Side-chain requirements for a nanobody against a YCII-related domain-containing protein

A largely helical surface made of glycine, proline, alanine and valine offers few side-chain hydrogen bonds, so a binder must fit its shape while accommodating the polar residues nearby. This site on an Actinomycetes YCII-related domain-containing protein posed that problem for a 126-residue nanobody. All structures and binding outcomes described here were computed, and none came from an assay.

Target sequence: MLHLLFLTYTGREEDAGPFVAAHVAFLERHHRAGTFLLSGQTVPSCEGGVILARGADRRAVERIAAEDPLVTAGVAVYTVTTVDPARVHPVLAGLLGGA

Starting nanobody: QVQLVETGGGLVQPGGSLRLSCTASGFTISSSYTNWVRQAPGKGLEWLSGISGKSGKKYYADSVKGRFTISRDNAKNTLYLQMNSLQPDDTAVYFCAKVNWEKEDDGRSLRPTLYWGQGTQVTVSS

Predicted complex (target, then binder):
């Protein structure tokens, strides 16, 4: 199972500025743990950000998302969409657990 | 070009104090968001404190609020972290970090990047 975590700002994008370093530290920890497979800002970045997370348990992913300093500071929120992958490009097969 | 150099680490007893310094070059410290983070042995990065560029507004993680104070000296282009009431679980490598905002190719959005120093070791032990 994959989870798409869609981050949107509660106000202006620049209100997140003071928390960017904390947010990056949060992302790095979960990338290092292997839970986050990809993260990035939207284009344009004012629309927010997206994380691709791997895990069987949507509630665990939601608890992790709630740890984000942008969320605890009240400058952003996440919406989680869970996907059962049907078609996967061969380049990405190993990322999704294929051999 | 951009460099951040941390100093002031060392060995201190529980309950003690240390003042860390971060000398910046290649940018003006008062024009950037600058931060302190640490990494304890075997653990991930922990954000501790930040100070905004123009306004100088200060931010703290709950774990250090009341014990640590961030400050800067714009004339010396130097960021400081005063650490009081240190305990053994404050043992870590401490880094200063700079947020750099770059304009994206579409011209409407900013992409933040982080620059790090080499770190300074703080050990709190009897």
């Amino acid at each position: 199972m994959l989870h798409l975590l869609f981050l949107t700002y509660t106000g202006r994008e620049e209100d997140a500025g003071p928390f960017v370093a904390a947010h990056v530290a949060f992302l790095e920890r979960h990338h290092r743990a292997g839970t986050f497979l990809l993260s990035g800002q939207t284009v344009p970045s004012c629309e927010g950000g997206v994380i691709l997370a791997r895990g069987a348990d949507r509630r665990a992913v939601e608890r992790i998302a709630a740890e984000d300093p942008l969320v605890t500071a009240g400058v952003a929120v996440y919406t989680v969409t869970t996907v059962d992958p049907a078609r996967v490009h061969p380049v990405l097969a190993g990322l999704l657990g294929g051999a | 070009q951009v460099q951040l150099v941390e100093t002031g680490g060392g060995l201190v007893q529980p309950g003690g104090s240390l003042r860390l310094s971060c000398t910046a070059s290649g940018f003006t410290i008062s024009s950037s968001y600058t931060n302190w983070v640490r990494q304890a042995p075997g653990k991930g990065l922990e954000w501790l404190s930040g100070i905004s560029g123009k306004s100088g507004k200060k931010y703290y993680a709950d774990s250090v609020k009341g014990r640590f104070t961030i400050s800067r000296d714009n004339a010396k282009n130097t960021l400081y972290l005063q650490m009081n009431s240190l305990q053994p679980d404050d043992t870590a490598v401490y880094f200063c970090a700079k947020v750099n905002w770059e304009k994206e190719d579409d011209g409407r959005s900013l992409r933040p990047t982080l620059y790090w120093g080499q770190g300074t070791q703080v050990t709190v032990s009897s």

Numbering is sequential along each chain and follows no antibody scheme. Every mutation was in the binder, and each candidate was made from and compared with the template, meaning the best design at that point.

On a first pass, D106L/R108F/S109Y seemed to hurt predicted binding severely. In the starting CDR3, S109 lay against target P44 and S45 and hydrogen-bonded to the S45 backbone. Binder D106 only grazed target P44, and R108 had no stable partner. The candidate could not be placed reliably on the target, so no single mutation could be blamed.

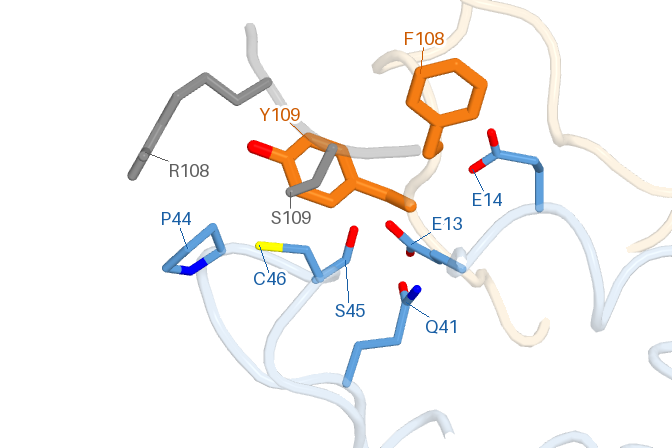
S109Y and R108F near target E13, Q41, P44 and S45, with old side chains in gray, new ones in orange and target residues in blue. Here and below, any dashes link polar atoms that lie close in one sampled model; the description keeps to bonds found in a majority of the models.

N35S/Y59N/L110V was expected to weaken the complex greatly. Binder N35 had rested on target A21 and Y59 on target P18 and F19, while the L110 backbone bonded to target S45. Shortening a side chain in each CDR may have removed too much packing, although no dependable model emerged to show this.

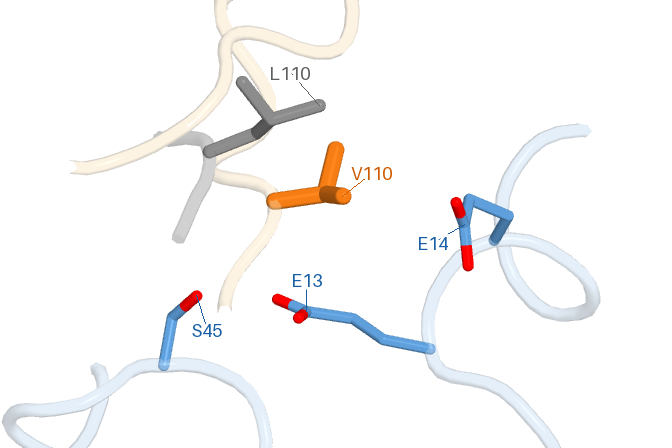
L110V beside target E13, E14 and S45.

Applied to the same template, Y59F/S109R/L114F was predicted to be highly detrimental. It removed a hydroxyl near target P18 and F19, introduced a long cation beside target P44 and S45, and enlarged the CDR3 leucine covering target A21 and V24. The resulting binding geometry was uncertain.

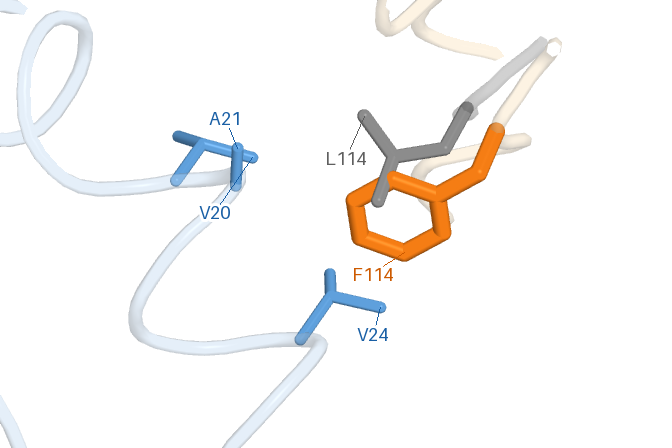
L114F overlaid on the template's pose, with target V20, A21 and V24.

The modelled outcome of S109F was an improvement. The serine's packing on target P44 and S45 gave way to phenylalanine packing on target E13 and E14, and the backbone of F109 now bonded to target S45. Binder L110 lost its own bond to that serine, while V99 gained contact with target A21. The ring plausibly helped by covering the methylene groups of the glutamates, which offer nonpolar surface despite their charged tips. This candidate became the template.

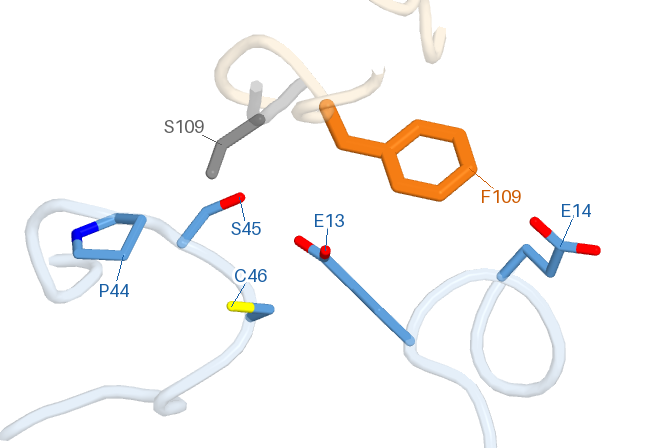
S109F among target E13, E14, P44 and S45.

Y33L appeared to hurt computed binding badly. The CDR1 tyrosine had lain over target G17 and P18, where exposed backbone and a proline ring can suit a flat aromatic group. Leucine may have fitted this patch less well, but its contacts could not be established.

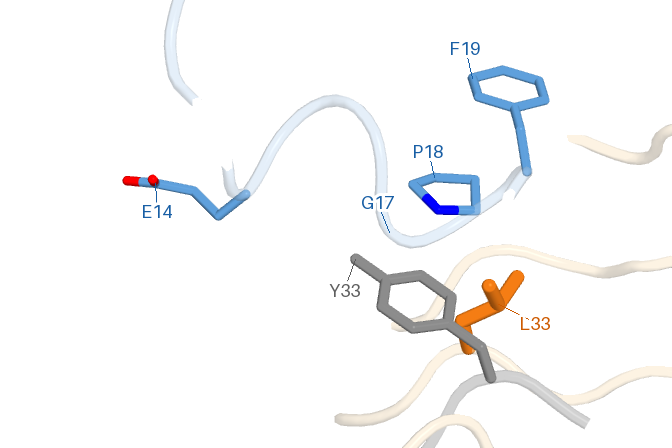
Y33L near target G17, P18 and F19.

A much weaker complex was expected from R108P/F109Y/L114H. In the template, R108 touched target P44, F109 met target E13 and E14, and L114 covered target A21 and V24. Proline restricts the backbone and the other mutations added polarity at packing positions. Without a trustworthy arrangement of the chains, any of these remained a possible cause.

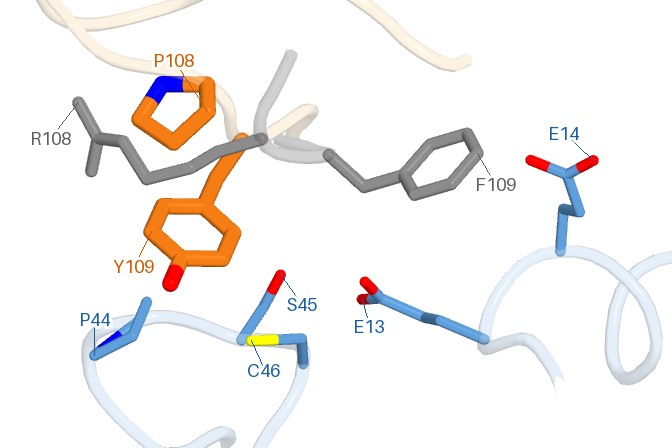
F109Y and R108P overlaid on the template's pose, with target E13, E14, P44 and S45.

R111K was predicted to be strongly detrimental to binding. The CDR3 arginine made only marginal contact with target Q41, and lysine preserved its charge, yet the candidate had no well-defined placement. So small a contact did not explain so large a loss.

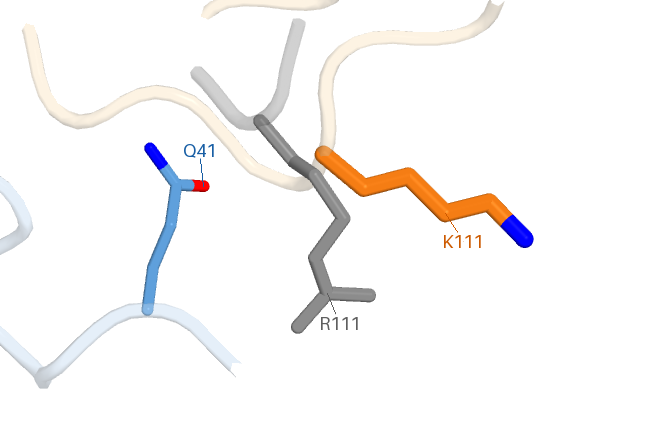
R111K beside target Q41.

For Y33H, the computed outcome was better engagement of the target. Histidine kept the tyrosine's packing on target G17 and P18, and binder S52 gained contact with P18. Binder L45 and F109 lost contact with target A25 and E14, respectively. The smaller ring may have let CDR2 settle closer to the helix. Y33H was carried forward with S109F.

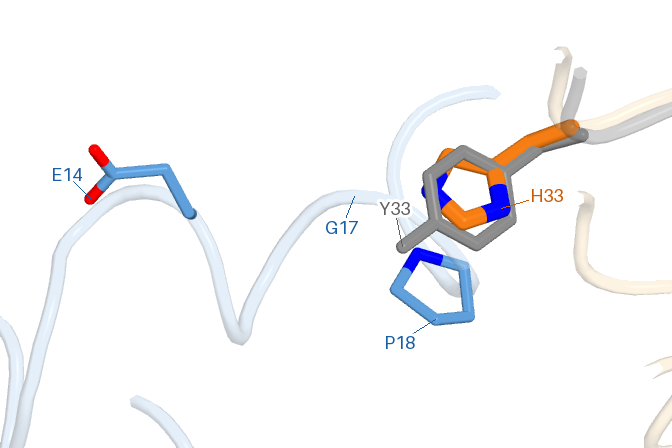
Y33H near target E14, G17 and P18.

S31K seemed roughly neutral for predicted binding. Neither serine nor lysine at this CDR1 position made a persistent contact with the target, consistent with a side chain outside the interface. The mutation was not retained.

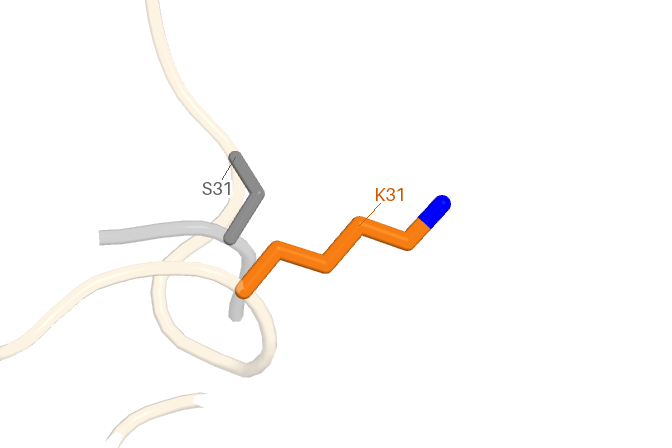
S31K, with no target residue close enough to be drawn.

H33I/V99Y/W101A was expected to strengthen the complex greatly. Binder I33 still covered target G17 and P18. In CDR3, V99 had met target V20 and A21, and W101 had met target E13, G17 and V20. Afterwards Y99 lay on G17 and V20, while A101 had no lasting contact. Binder K103 gained a salt bridge to target E13, and framework L45 gained packing on target A25 and E28. Binder S52 left target P18, and the backbone hydrogen bonds from F109 to target S45 and from R111 to target Q41 disappeared.

One reading was that tyrosine took over the tryptophan's patch, while removal of the indole opened target E13 to the lysine. The three mutations shared the credit, and all entered the template.

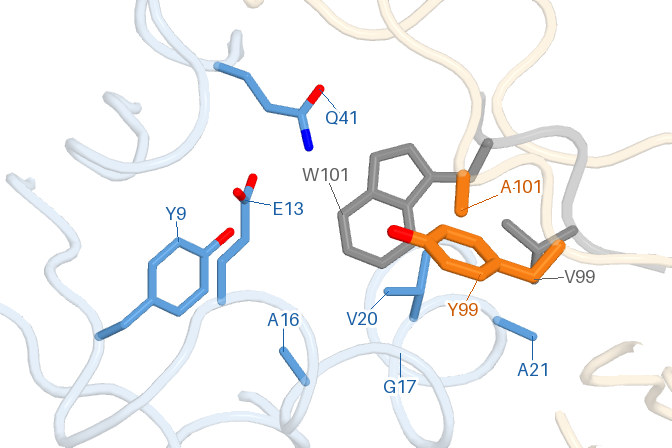
W101A and V99Y near target E13, G17, V20 and A21.

Applied to this new template, Y99V/E104D/F109S was predicted to be very detrimental. Valine returned to target V20 and A21 without reaching G17. Binder F109 had packed against target E13, Q41 and S45, whereas serine merely brushed Q41, and position 104 had no steady partner in either form. Binder P112 gained contact with target V20, but K103 lost its salt bridge to target E13 and hydrogen bond to target S45, and D106 left target V43. Removal of the two rings was a likely cause, though neither was isolated here.

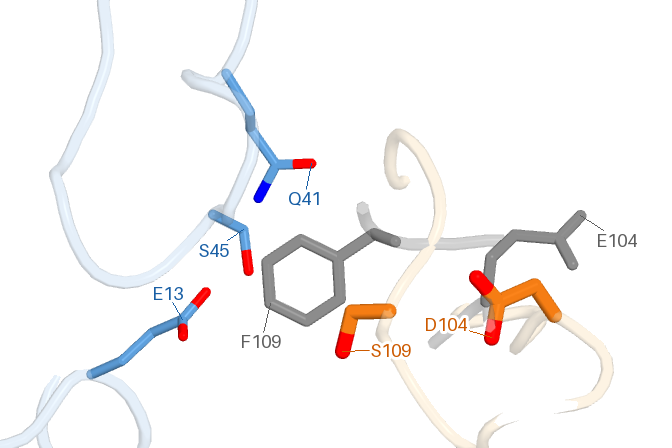
F109S and E104D with target E13, Q41 and S45.

The predicted outcome of G107Y was a large loss. The backbone of this CDR3 glycine had hydrogen-bonded to target S45, including a bond between the two main chains. Glycine permits close approach and unusual backbone angles, either of which tyrosine could have prevented. No reliable complex was obtained.

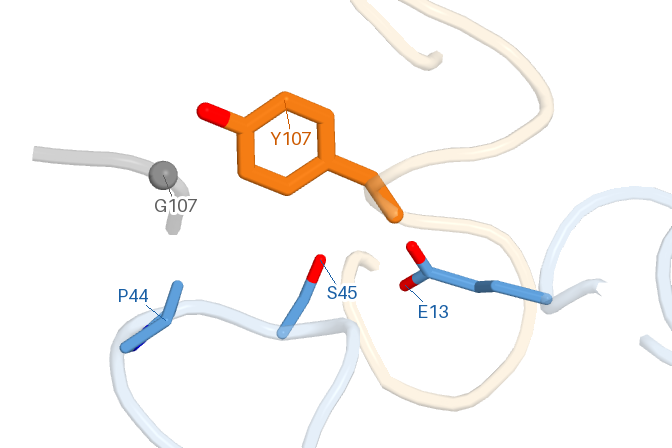
G107Y overlaid on the template's pose, with target E13, P44 and S45.

L114F on its own seemed to hurt modelled binding substantially. Leucine had contacted target A21 and V24, whereas phenylalanine contacted target V20 and A21. The ring thus gave up V24 for a residue already covered by binder Y99, suggesting that shape mattered more here than added hydrophobic area.

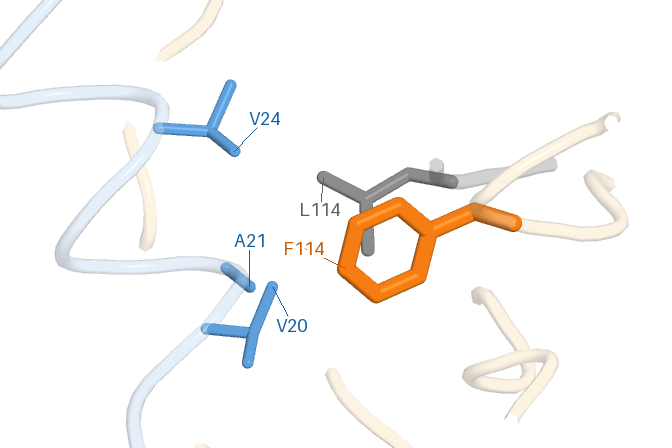
L114F against target V20, A21 and V24.

I33F was expected to weaken the complex sharply. Isoleucine had sat on target G17 and P18, and the phenylalanine candidate could not be positioned with confidence. Since tyrosine and histidine had been accommodated earlier, a ring might now have crowded binder Y99, which also reached G17. Size alone could not explain this position, however, because leucine had fared poorly in an earlier template.

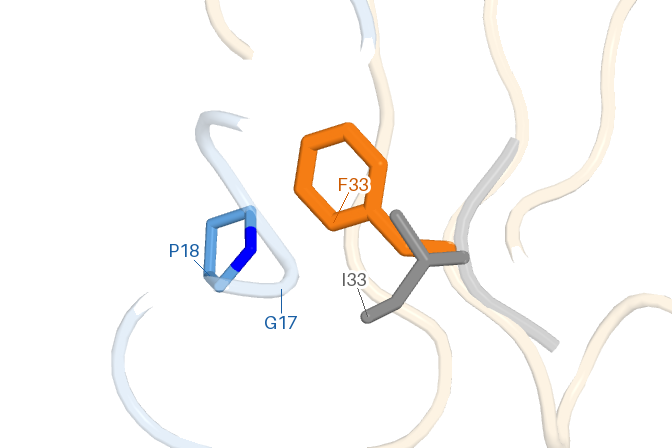
I33F beside target G17 and P18.

In CDR2, G53A was predicted to be markedly detrimental. Neither residue held a contact with the target, yet CDR3 lost the K103 hydrogen bond and the G107 main-chain pairing with target S45, along with D106 packing on target V43. The added methyl group may have acted indirectly through loop conformation.

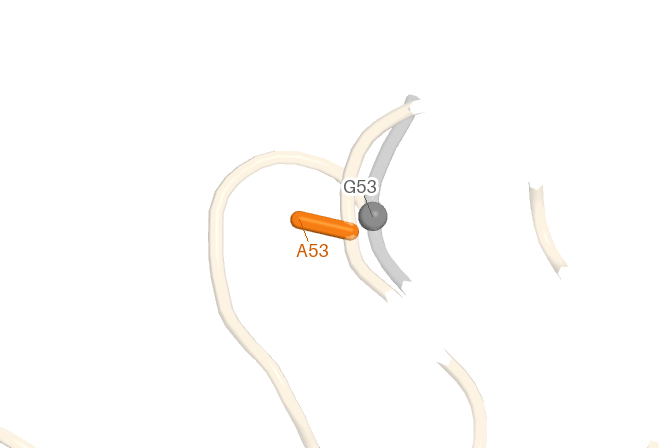
G53A, with no target residue near enough to be shown.

The computed result of L110Y was a large loss of engagement. Leucine had no stable target contact in this template, whereas tyrosine reached target V43. Binder P112 and L114 also gained packing on target S45 and V20, respectively. However, binder D106 lost its contact with V43, and K103 lost its links to target E13 and S45. The new packing apparently did not repay the disturbance to the loop.

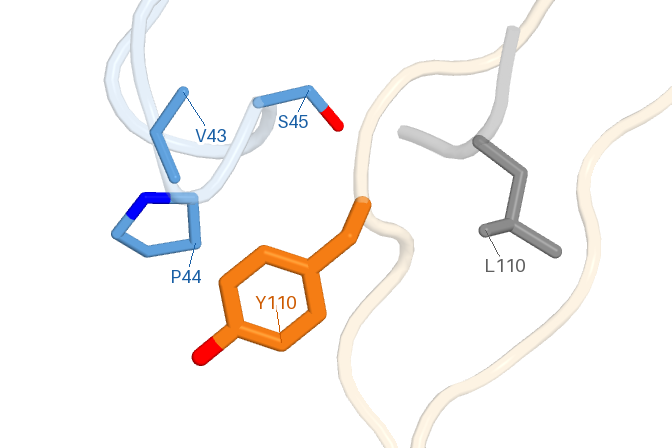
L110Y with target V43, P44 and S45, the template overlaid on the candidate's pose.

Y99F seemed to hurt predicted binding severely. It removed only the hydroxyl from the ring lying on target G17 and V20, but left the binding mode unresolved. That hydroxyl may have helped to position the ring or organize CDR3, although the contacts identified no polar partner for it.

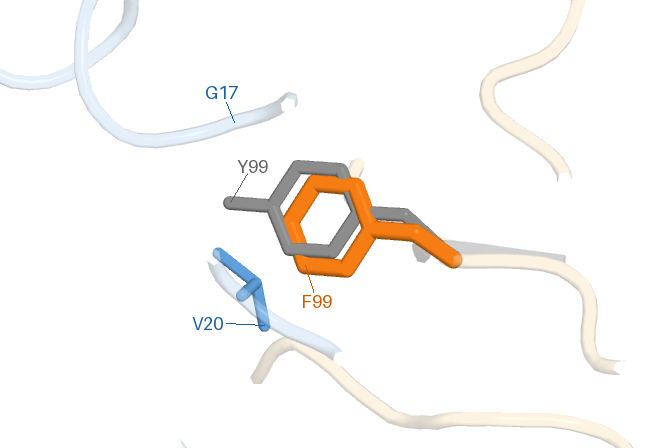
Y99F beside target G17 and V20.

Y99W/K103A/G107L was expected to leave the complex far weaker. It enlarged the ring on target G17 and V20, deleted the amine that engaged target E13 and S45, and replaced the glycine bonded to S45. Each was a plausible liability, and no credible structure was available to distinguish them.

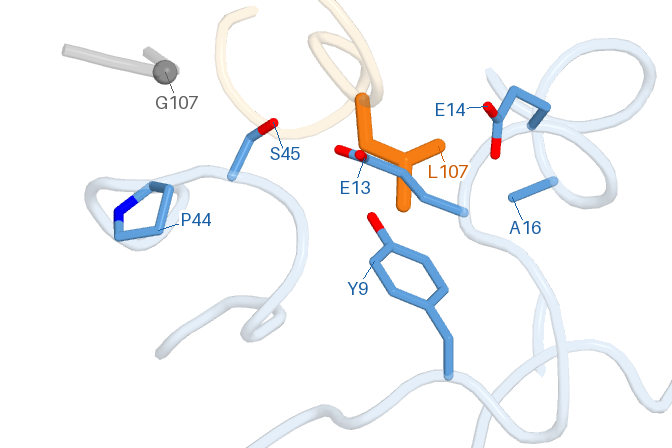
G107L overlaid on the template's pose, with target E13, E14, P44 and S45.

Applied alone, G107I was predicted to be highly detrimental. The glycine's backbone bonds to target S45 gave way to an undetermined interface. Isoleucine is β-branched and restricts backbone angles, and its poor showing alongside tyrosine suggested that this part of the loop could not accept bulk.

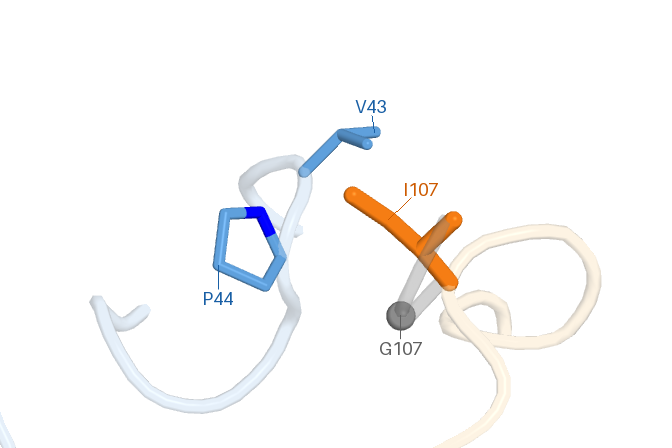
G107I overlaid on the template's pose, with target V43 and P44.

The best design overall carried Y33I/V99Y/W101A/S109F relative to the start. It was predicted to bind far better than the starting nanobody, and its interface was modelled with confidence.

Final nanobody: QVQLVETGGGLVQPGGSLRLSCTASGFTISSSITNWVRQAPGKGLEWLSGISGKSGKKYYADSVKGRFTISRDNAKNTLYLQMNSLQPDDTAVYFCAKYNAEKEDDGRFLRPTLYWGQGTQVTVSS

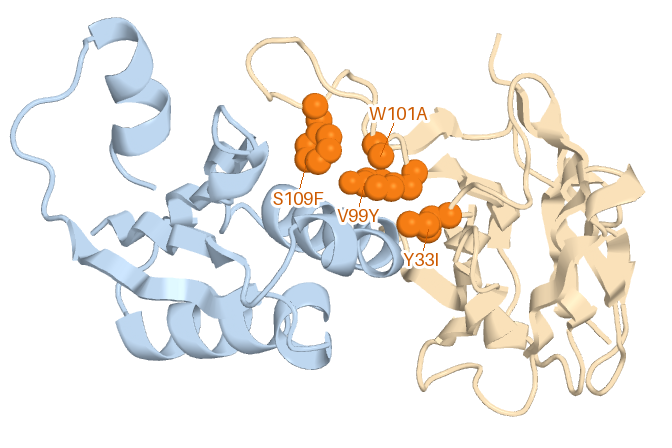
The whole final complex, with the target in pale blue, the binder in pale orange and the side chains that differ from the start as orange spheres.

Overall, the predictions favored closely fitted, mostly nonpolar side chains along the target helix. Binder I33 covered target G17 and P18, Y99 covered G17 and V20, Y59 covered P18 and F19, and L114 covered A21 and V24. Binder N35 and framework W47 and L45 extended this surface over target A21, A22, A25 and E28, although they were not tested individually. Position 99 favored tyrosine with its hydroxyl intact, in combination with a small residue at 101.

At the polar edge, the models favored a lysine at binder position 103 paired with target E13, a phenylalanine at 109 against target E13, Q41 and S45, and a glycine at 107 bonding through its backbone to S45, with binder D106 and R108 resting on target V43. They disfavored bulk at binder position 107, alanine at 53, leucine or phenylalanine at 33 in the templates tested, and even the conservative Y99F and R111K. Rings that gained one contact at the cost of others, as in L110Y and L114F, were also predicted to be poor trades.